The target is a thermonuclease from Paenibacillus: MKEWKMNIWHKLIAVMILTLLATACGGGAKQGAAGDFVQQIYKQYPALKDRKATTTEVKRVVDGDTFETKTGDKVRLIGVNTPETVKPGSPVEKYGKEASQFTKSKLTGKTVYMFADAGDKDKYGRLLRYVFIEGDPVMFNEMLIRDGYANTMSIAPNVMFQDMFRKLERQARESKKGLWADGKK

The starting design is a 66-residue minibinder: MPLSEEERNYLAMYRRTLRKLRAAEAAAAAAGGKPSKELRERILNLKQTVGQIADTFRLARRERQQ

Modelled complex:
Amino acid sequence: MKEWKMNIWHKLIAVMILTLLATACGGGAKQGAAGDFVQQIYKQYPALKDRKATTTEVKRVVDGDTFETKTGDKVRLIGVNTPETVKPGSPVEKYGKEASQFTKSKLTGKTVYMFADAGDKDKYGRLLRYVFIEGDPVMFNEMLIRDGYANTMSIAPNVMFQDMFRKLERQARESKKGLWADGKK
Amino acid sequence: MPLSEEERNYLAMYRRTLRKLRAAEAAAAAAGGKPSKELRERILNLKQTVGQIADTFRLARRERQQ
Repeated sequence: MKEWKMNIWHKLIAVMILTLLATACGGGAKQGAAGDFVQQIYKQYPALKDRKATTTEVKRVVDGDTFETKTGDKVRLIGVNTPETVKPGSPVEKYGKEASQFTKSKLTGKTVYMFADAGDKDKYGRLLRYVFIEGDPVMFNEMLIRDGYANTMSIAPNVMFQDMFRKLERQARESKKGLWADGKK
Repeated sequence: MPLSEEERNYLAMYRRTLRKLRAAEAAAAAAGGKPSKELRERILNLKQTVGQIADTFRLARRERQQ
């Protein structure tokens, strides 16, 4: 009698551990944290309130303003243009390398939340997106302009944040950040 | 017909992006016809962005001429 009770308890404990692991692995904390993050974005960027966030994982960065997802999509950041990265010895090479390195360090291997504007894709099939790094409610597109890594480049119809981006570029110029540090226009 | 402010802005974007493209093409030429996959993809991406800006400029011009 004692021995069969011990065997049953072992089997019940094993089943209970398996059930708890499955429940914990599928836990609503991940979904709840994702929903809370998107609500933070809507609070900070009310213009995005009626737009659905999509989530993806960044495979690699192509340029300071362009990356490839793990699903093979190319994403072009709306509203920004980063400088050249490839001409050795050029005065602009430094800032281009800095912008590309900044985007690589921030995005590579990360989960990002993306929002489309009025135009979802260009005619080449690139996704046109406002991008947020998971856990950071500051738009990455905005961060590039604010910190002097990019010029503004708002192309119709994707102009939802055009005025904000123009203001941030002006502020980055006045503060002599990044691209603007050497008194260059 | 003189350029509008919007059209001048697209032209400036076009010129900046074209400089990026020309710099990337020069790097590919310096690689002796064996540019990395990353550089080839960057050139393609820049060509696509140049085309997008050019199309937008043409559309803005056409709408003002109507």

Two binder helices lie across the site. One side offers the target's charged Arg60, Asp63, Glu68 and Lys74, with a loop running from Asn81 to Glu84 nearby. Target Tyr124 and Arg126 meet the middle of the second helix, and Met153 and Ile155 supply a nonpolar patch. All structures and outcomes here are computed predictions, assessed at the interface, and none is a measurement.

What do N9F and Q48A do to the starting design, where Asn9 has no steady contact and Gln48 rests against target Tyr124 and Arg126? The candidate ranks far worse. It yields no reliable bound model, so contacts cannot explain the loss or assign it to either replacement.

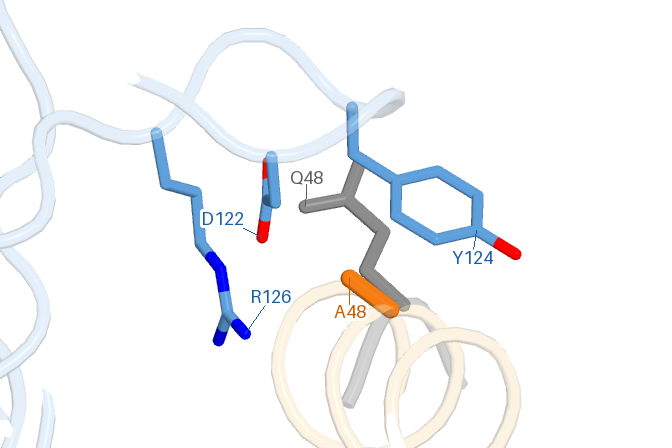
Q48A beside target Asp122, Tyr124 and Arg126, with the old side chain gray, the new one orange and target residues blue. The close-ups each come from a single predicted structure, whose polar contacts are dashed; some don't hold up in repeat predictions, and the text doesn't count them.

How does Q48A fare with K20R and E41D instead? Binder Lys20 pairs with target Asp63 and touches the loop from Thr82 to Glu84, while Glu41 pairs with target Arg60. This candidate comes out ahead in the prediction and becomes the current lead. Arg20 adds a salt bridge to target Glu84, the shorter Asp41 engages Lys74 as well as Arg60, and Ala48 keeps glutamine's packing partners. Better charge pairing may explain the gain, though no replacement is isolated.

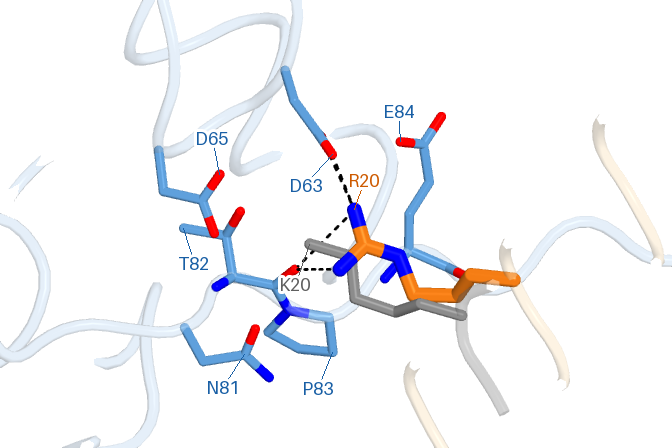
K20R near target Asp63 and the loop from Asn81 to Glu84.

What follows from R16Q and R20M, given Arg16's hydrogen bond to target Asn151 and Arg20's bridges to Asp63 and Glu84? The prediction is about level, and the lead stays. Gln16 bonds to the backbone of target Glu84, and Met20 lies against Pro83 and Glu84. The lost salt bridges may be worth little, or these contacts may compensate.

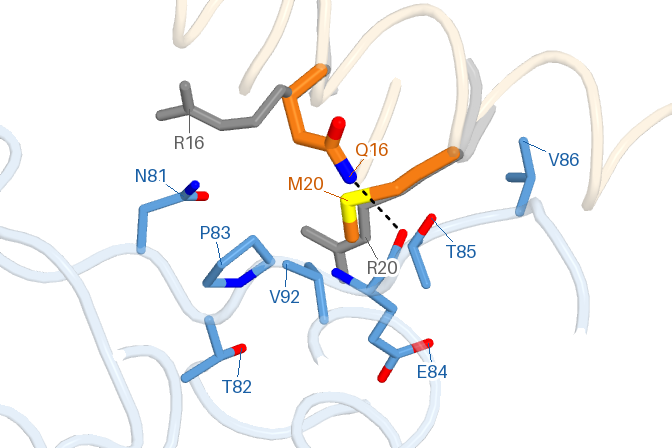
R20M and R16Q along the target loop from Asn81 to Val86.

Consider Y10F, R20Q and D41E together: what happens when they replace Tyr10, bonded to the backbone of target Ser154, along with the salt-bridging Arg20 and Asp41? The result is a predicted loss. Phe10 lacks the bonding hydroxyl and only grazes the target, Gln20 trades its bridges for a bond to Glu84's backbone, and Glu41 keeps Arg60 but loses Lys74. Any of these could contribute.

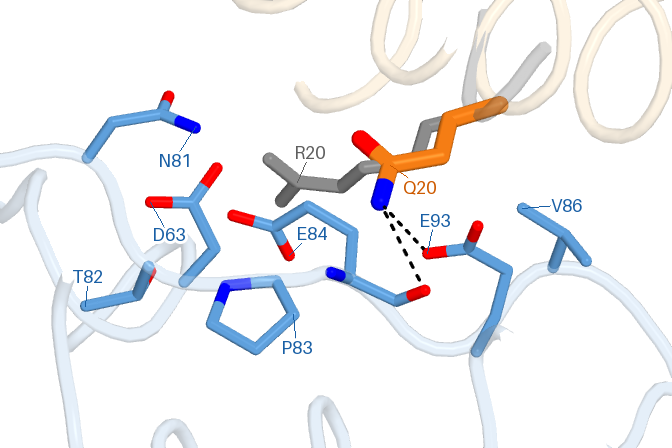
R20Q near target Asp63, Pro83 and Glu84.

And R20N alone, in place of the arginine that links target Asp63 and Glu84? It ranks about the same, and the lead is unchanged. Asn20 merely leans on Glu84, and binder residues 45 and 48 each lose a contact with target Arg126. A positive charge at position 20 appears dispensable.

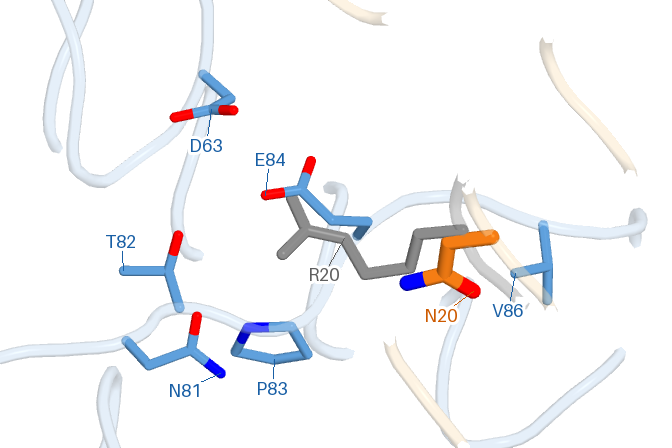
R20N near target Asp63 and Glu84.

How does N45F compare, when binder Asn45 hydrogen-bonds to target Thr66 and Arg126? It comes out far behind in the prediction. Phe45 touches target Val62, Thr66, Lys74 and Arg126, but only its backbone can still hydrogen-bond, and binder Asp41 loses its bridge to Lys74. Despite new contacts along the first helix, a bulky ring seems a poor substitute for a small amide in this polar spot.

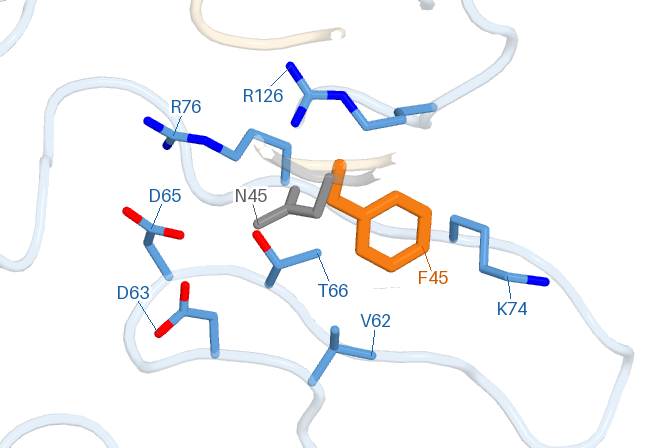
N45F among target Val62, Thr66, Lys74 and Arg126.

What about R20K with D41K, where Arg20 faces the target's acids and Asp41 its Arg60 and Lys74? The predicted loss is large, and no dependable complex emerges. Since the starting design accommodates Lys20, the likelier cause is Lys41, which would bring a positive charge up to positive target residues.

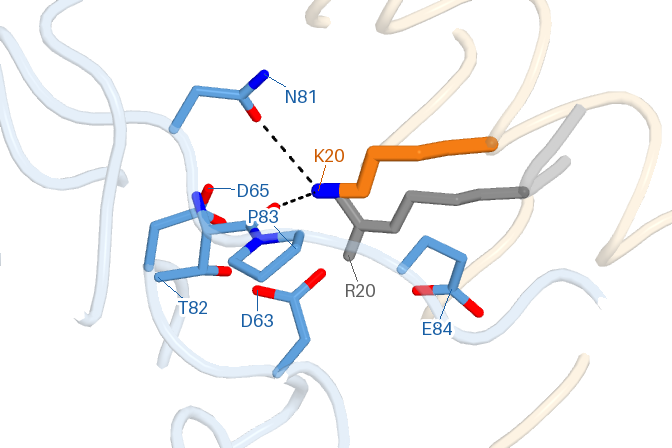
R20K near target Asp63, Asp65 and Glu84.

Where do A48L and Q52M leave the design? Binder Ala48 sits against target Tyr124 and Arg126, and Gln52 bonds to Arg126 while touching Ile155. The candidate ranks worse. Leu48 finds no new partner, and Met52 keeps Ile155 but cannot make the hydrogen bond. Either crowding at 48 or weaker polar support for Arg126 could be responsible.

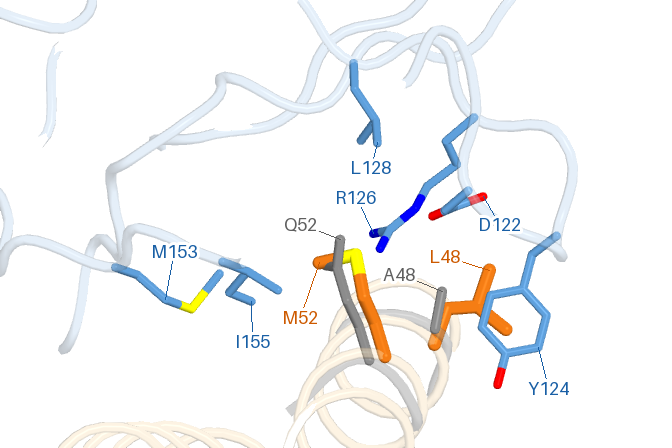
Q52M and A48L near target Tyr124, Arg126 and Ile155.

What is the effect of D41N, which turns the acid paired with target Arg60 and Lys74 into an amide? It ranks far worse. Asn41 forms no salt bridge and only brushes target Val62 and Lys74. The side chains are nearly the same size, so the negative charge is probably what counts.

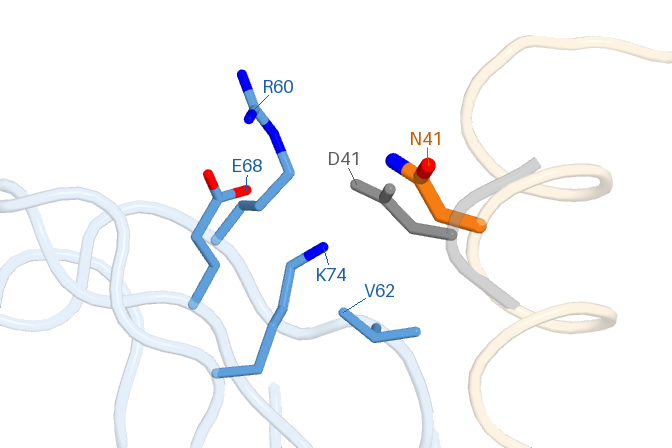
D41N near target Arg60, Val62, Glu68 and Lys74.

How does T56Q perform, replacing a threonine that rests on target Ile155? It gives a predicted gain and becomes the current lead. Gln56 keeps that packing and adds a hydrogen bond to the backbone of target Ala156, although binder Gln52 leaves Ile155. The longer side chain probably lets its amide reach a partner that threonine cannot.

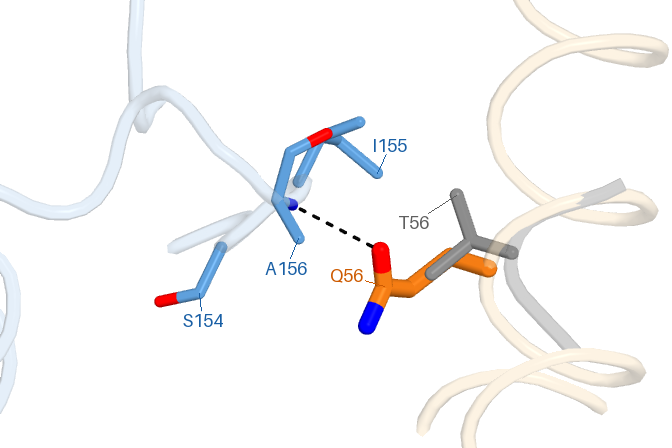
T56Q beside target Ser154, Ile155 and Ala156.

What does L59V do, when binder Leu59 only skims target Ala156? The candidate falls far behind in the prediction. Val59 has no steady contact, binder Arg20 loses its bridge to target Glu84, and Thr17 gains a bond to target Asn81. These shifts hardly explain so large a loss; valine's weaker preference for helices may play a part.

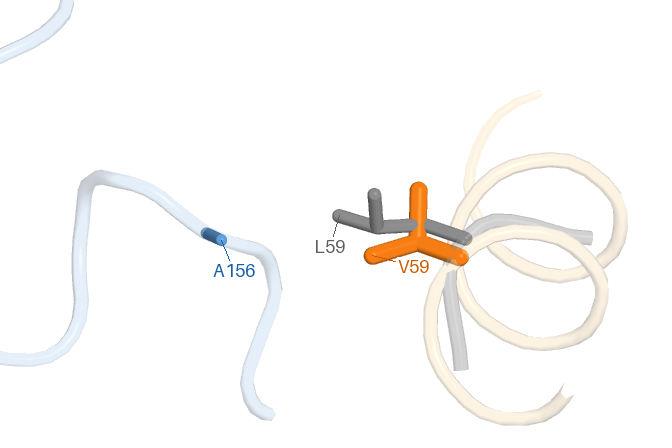
L59V near target Ala156.

Binder Thr49 and Gln52 both hydrogen-bond to target Arg126, and Thr49 also touches Met153, so how do T49D and Q52M fare? They rank better and give a new lead. Asp49 forms salt bridges with target Arg76 and Arg126, despite the nearby Asp65, and Met52 settles on Ile155. Plausibly the acid satisfies Arg126 and frees position 52 for nonpolar packing, which would fit Q52M's earlier loss alongside A48L. Neither replacement is tested alone.

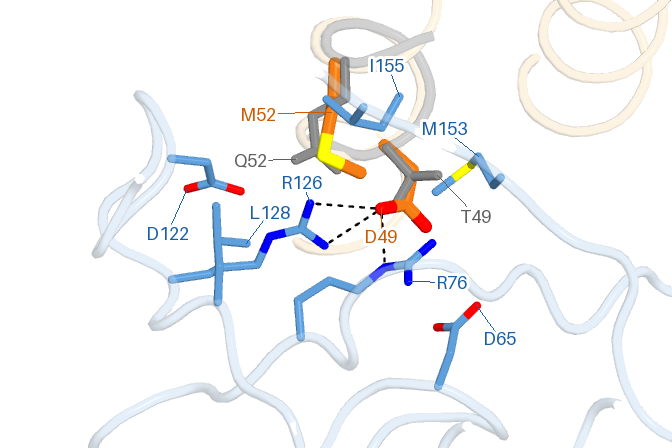
T49D and Q52M near target Arg76, Arg126 and Ile155.

What comes of N9F, L44E and R64A, at binder positions with no steady target contact? They bring a predicted loss. Phe9 just reaches target Thr152, while Glu44 and Ala64 stay out of contact. Binder Met13 slips off target Asn81, Asp41 stops packing against Lys74, and Met52 picks up Asp122. The effect may be indirect.

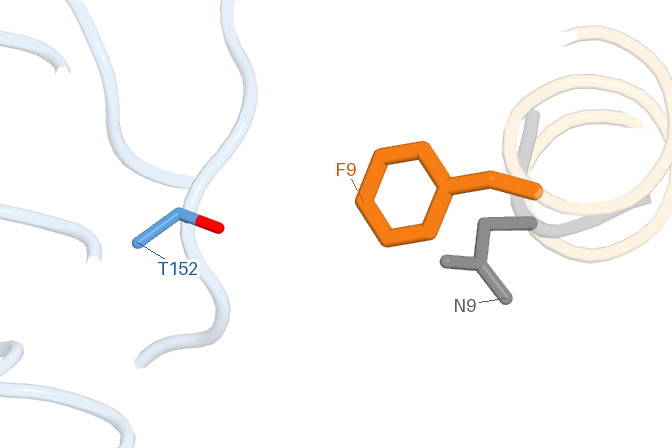
N9F near target Thr152.

And what of L44E by itself, again replacing a leucine that has no steady partner on the target? It ranks far worse. Glu44 finds no partner either, but binder Tyr10 loses its bond to target Ser154, and Asp41 again loses packing on Lys74. Leu44 may help keep the binder in shape, although the contacts do not establish this or explain why the triple replacement loses less.

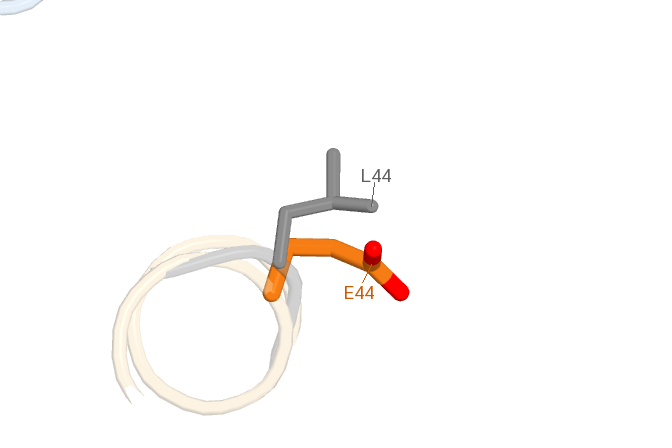
L44E, with no target residue close enough to be drawn.

How does R16Q do alone, now that Arg16 lies only loosely against target Asn81, Pro83 and Asn151? It comes out behind in the prediction. Gln16 bonds to both asparagines and other contacts appear, but binder Tyr10 loses its Ser154 bond and Met13 leaves Asn81. That trade may be unfavorable here, though R16Q with R20M was level on an earlier lead.

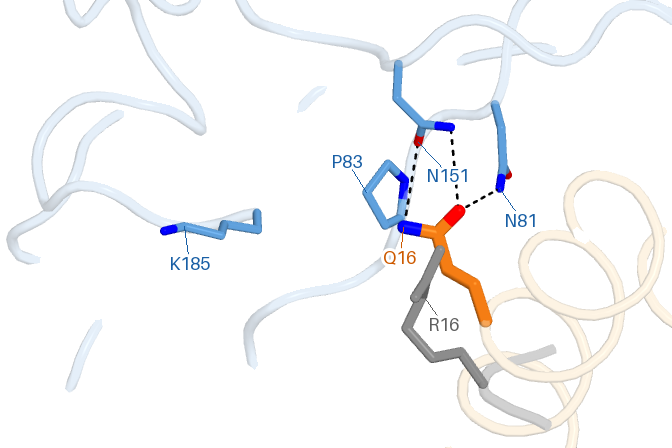
R16Q near target Asn81, Pro83 and Asn151.

What happens with A48V, D49N and I53F? Binder Ala48 touches target Tyr124 and Arg126, Asp49 bridges Arg76 and Arg126, and Ile53 lies on Met153. The outcome is a large predicted loss. Asn49 retains just a hydrogen bond to Arg126. Val48 and Phe53 keep the same partners, while binder Met13 loses Asn81 and Met153. The missing charge is a likely cause, but added bulk may share the blame.

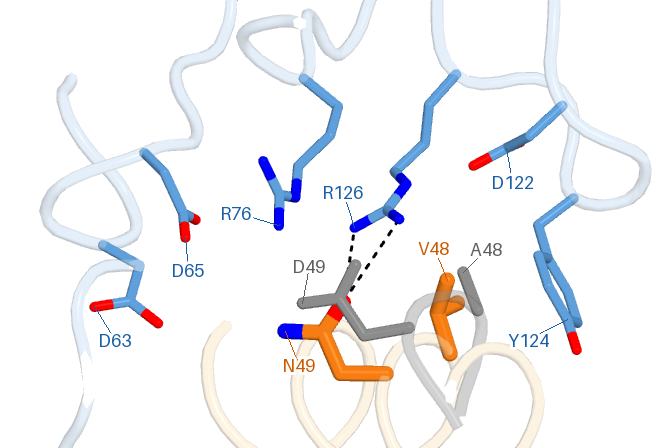
D49N and A48V near target Arg76, Tyr124 and Arg126.

The best design therefore carries K20R, E41D, Q48A, T56Q, T49D and Q52M. It ranks far better than the start, with a confidently predicted interface: MPLSEEERNYLAMYRRTLRRLRAAEAAAAAAGGKPSKELRDRILNLKADVGMIADQFRLARRERQQ

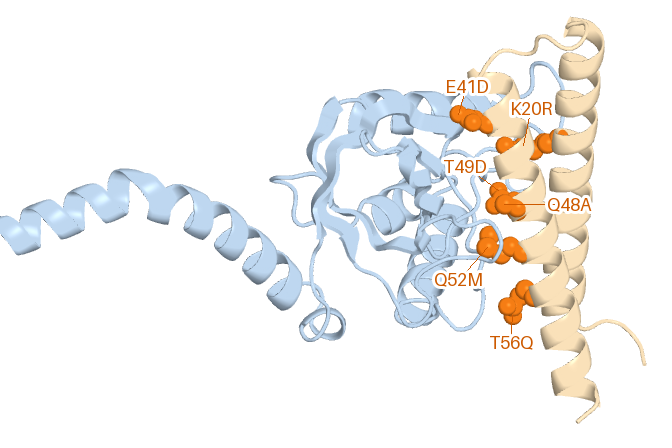
The final complex, with the target pale blue, the binder pale orange and side chains that differ from the start as orange spheres.

Against this target, the predictions favor a second helix with short acids at 41, facing Arg60 and Lys74, and at 49, facing Arg76 and Arg126. Between them, they favor a small hydrogen-bonding amide at 45, with alanine at 48. Binder Met13, Met52 and Ile53 cover the target's Met153 and Ile155, while Tyr10 and Gln56 bond to the neighboring backbone and Asp55 pairs with target Lys123. Position 20 is comparatively tolerant.

The predictions disfavor removing or reversing those acidic charges, a ring at 45 and glutamine at 16 on its own. Extra bulk at 48 or 53 is suspect, though tested only in combination. They also favor keeping Leu44 and Leu59, where glutamate and valine respectively prove costly despite little or no direct contact with the target.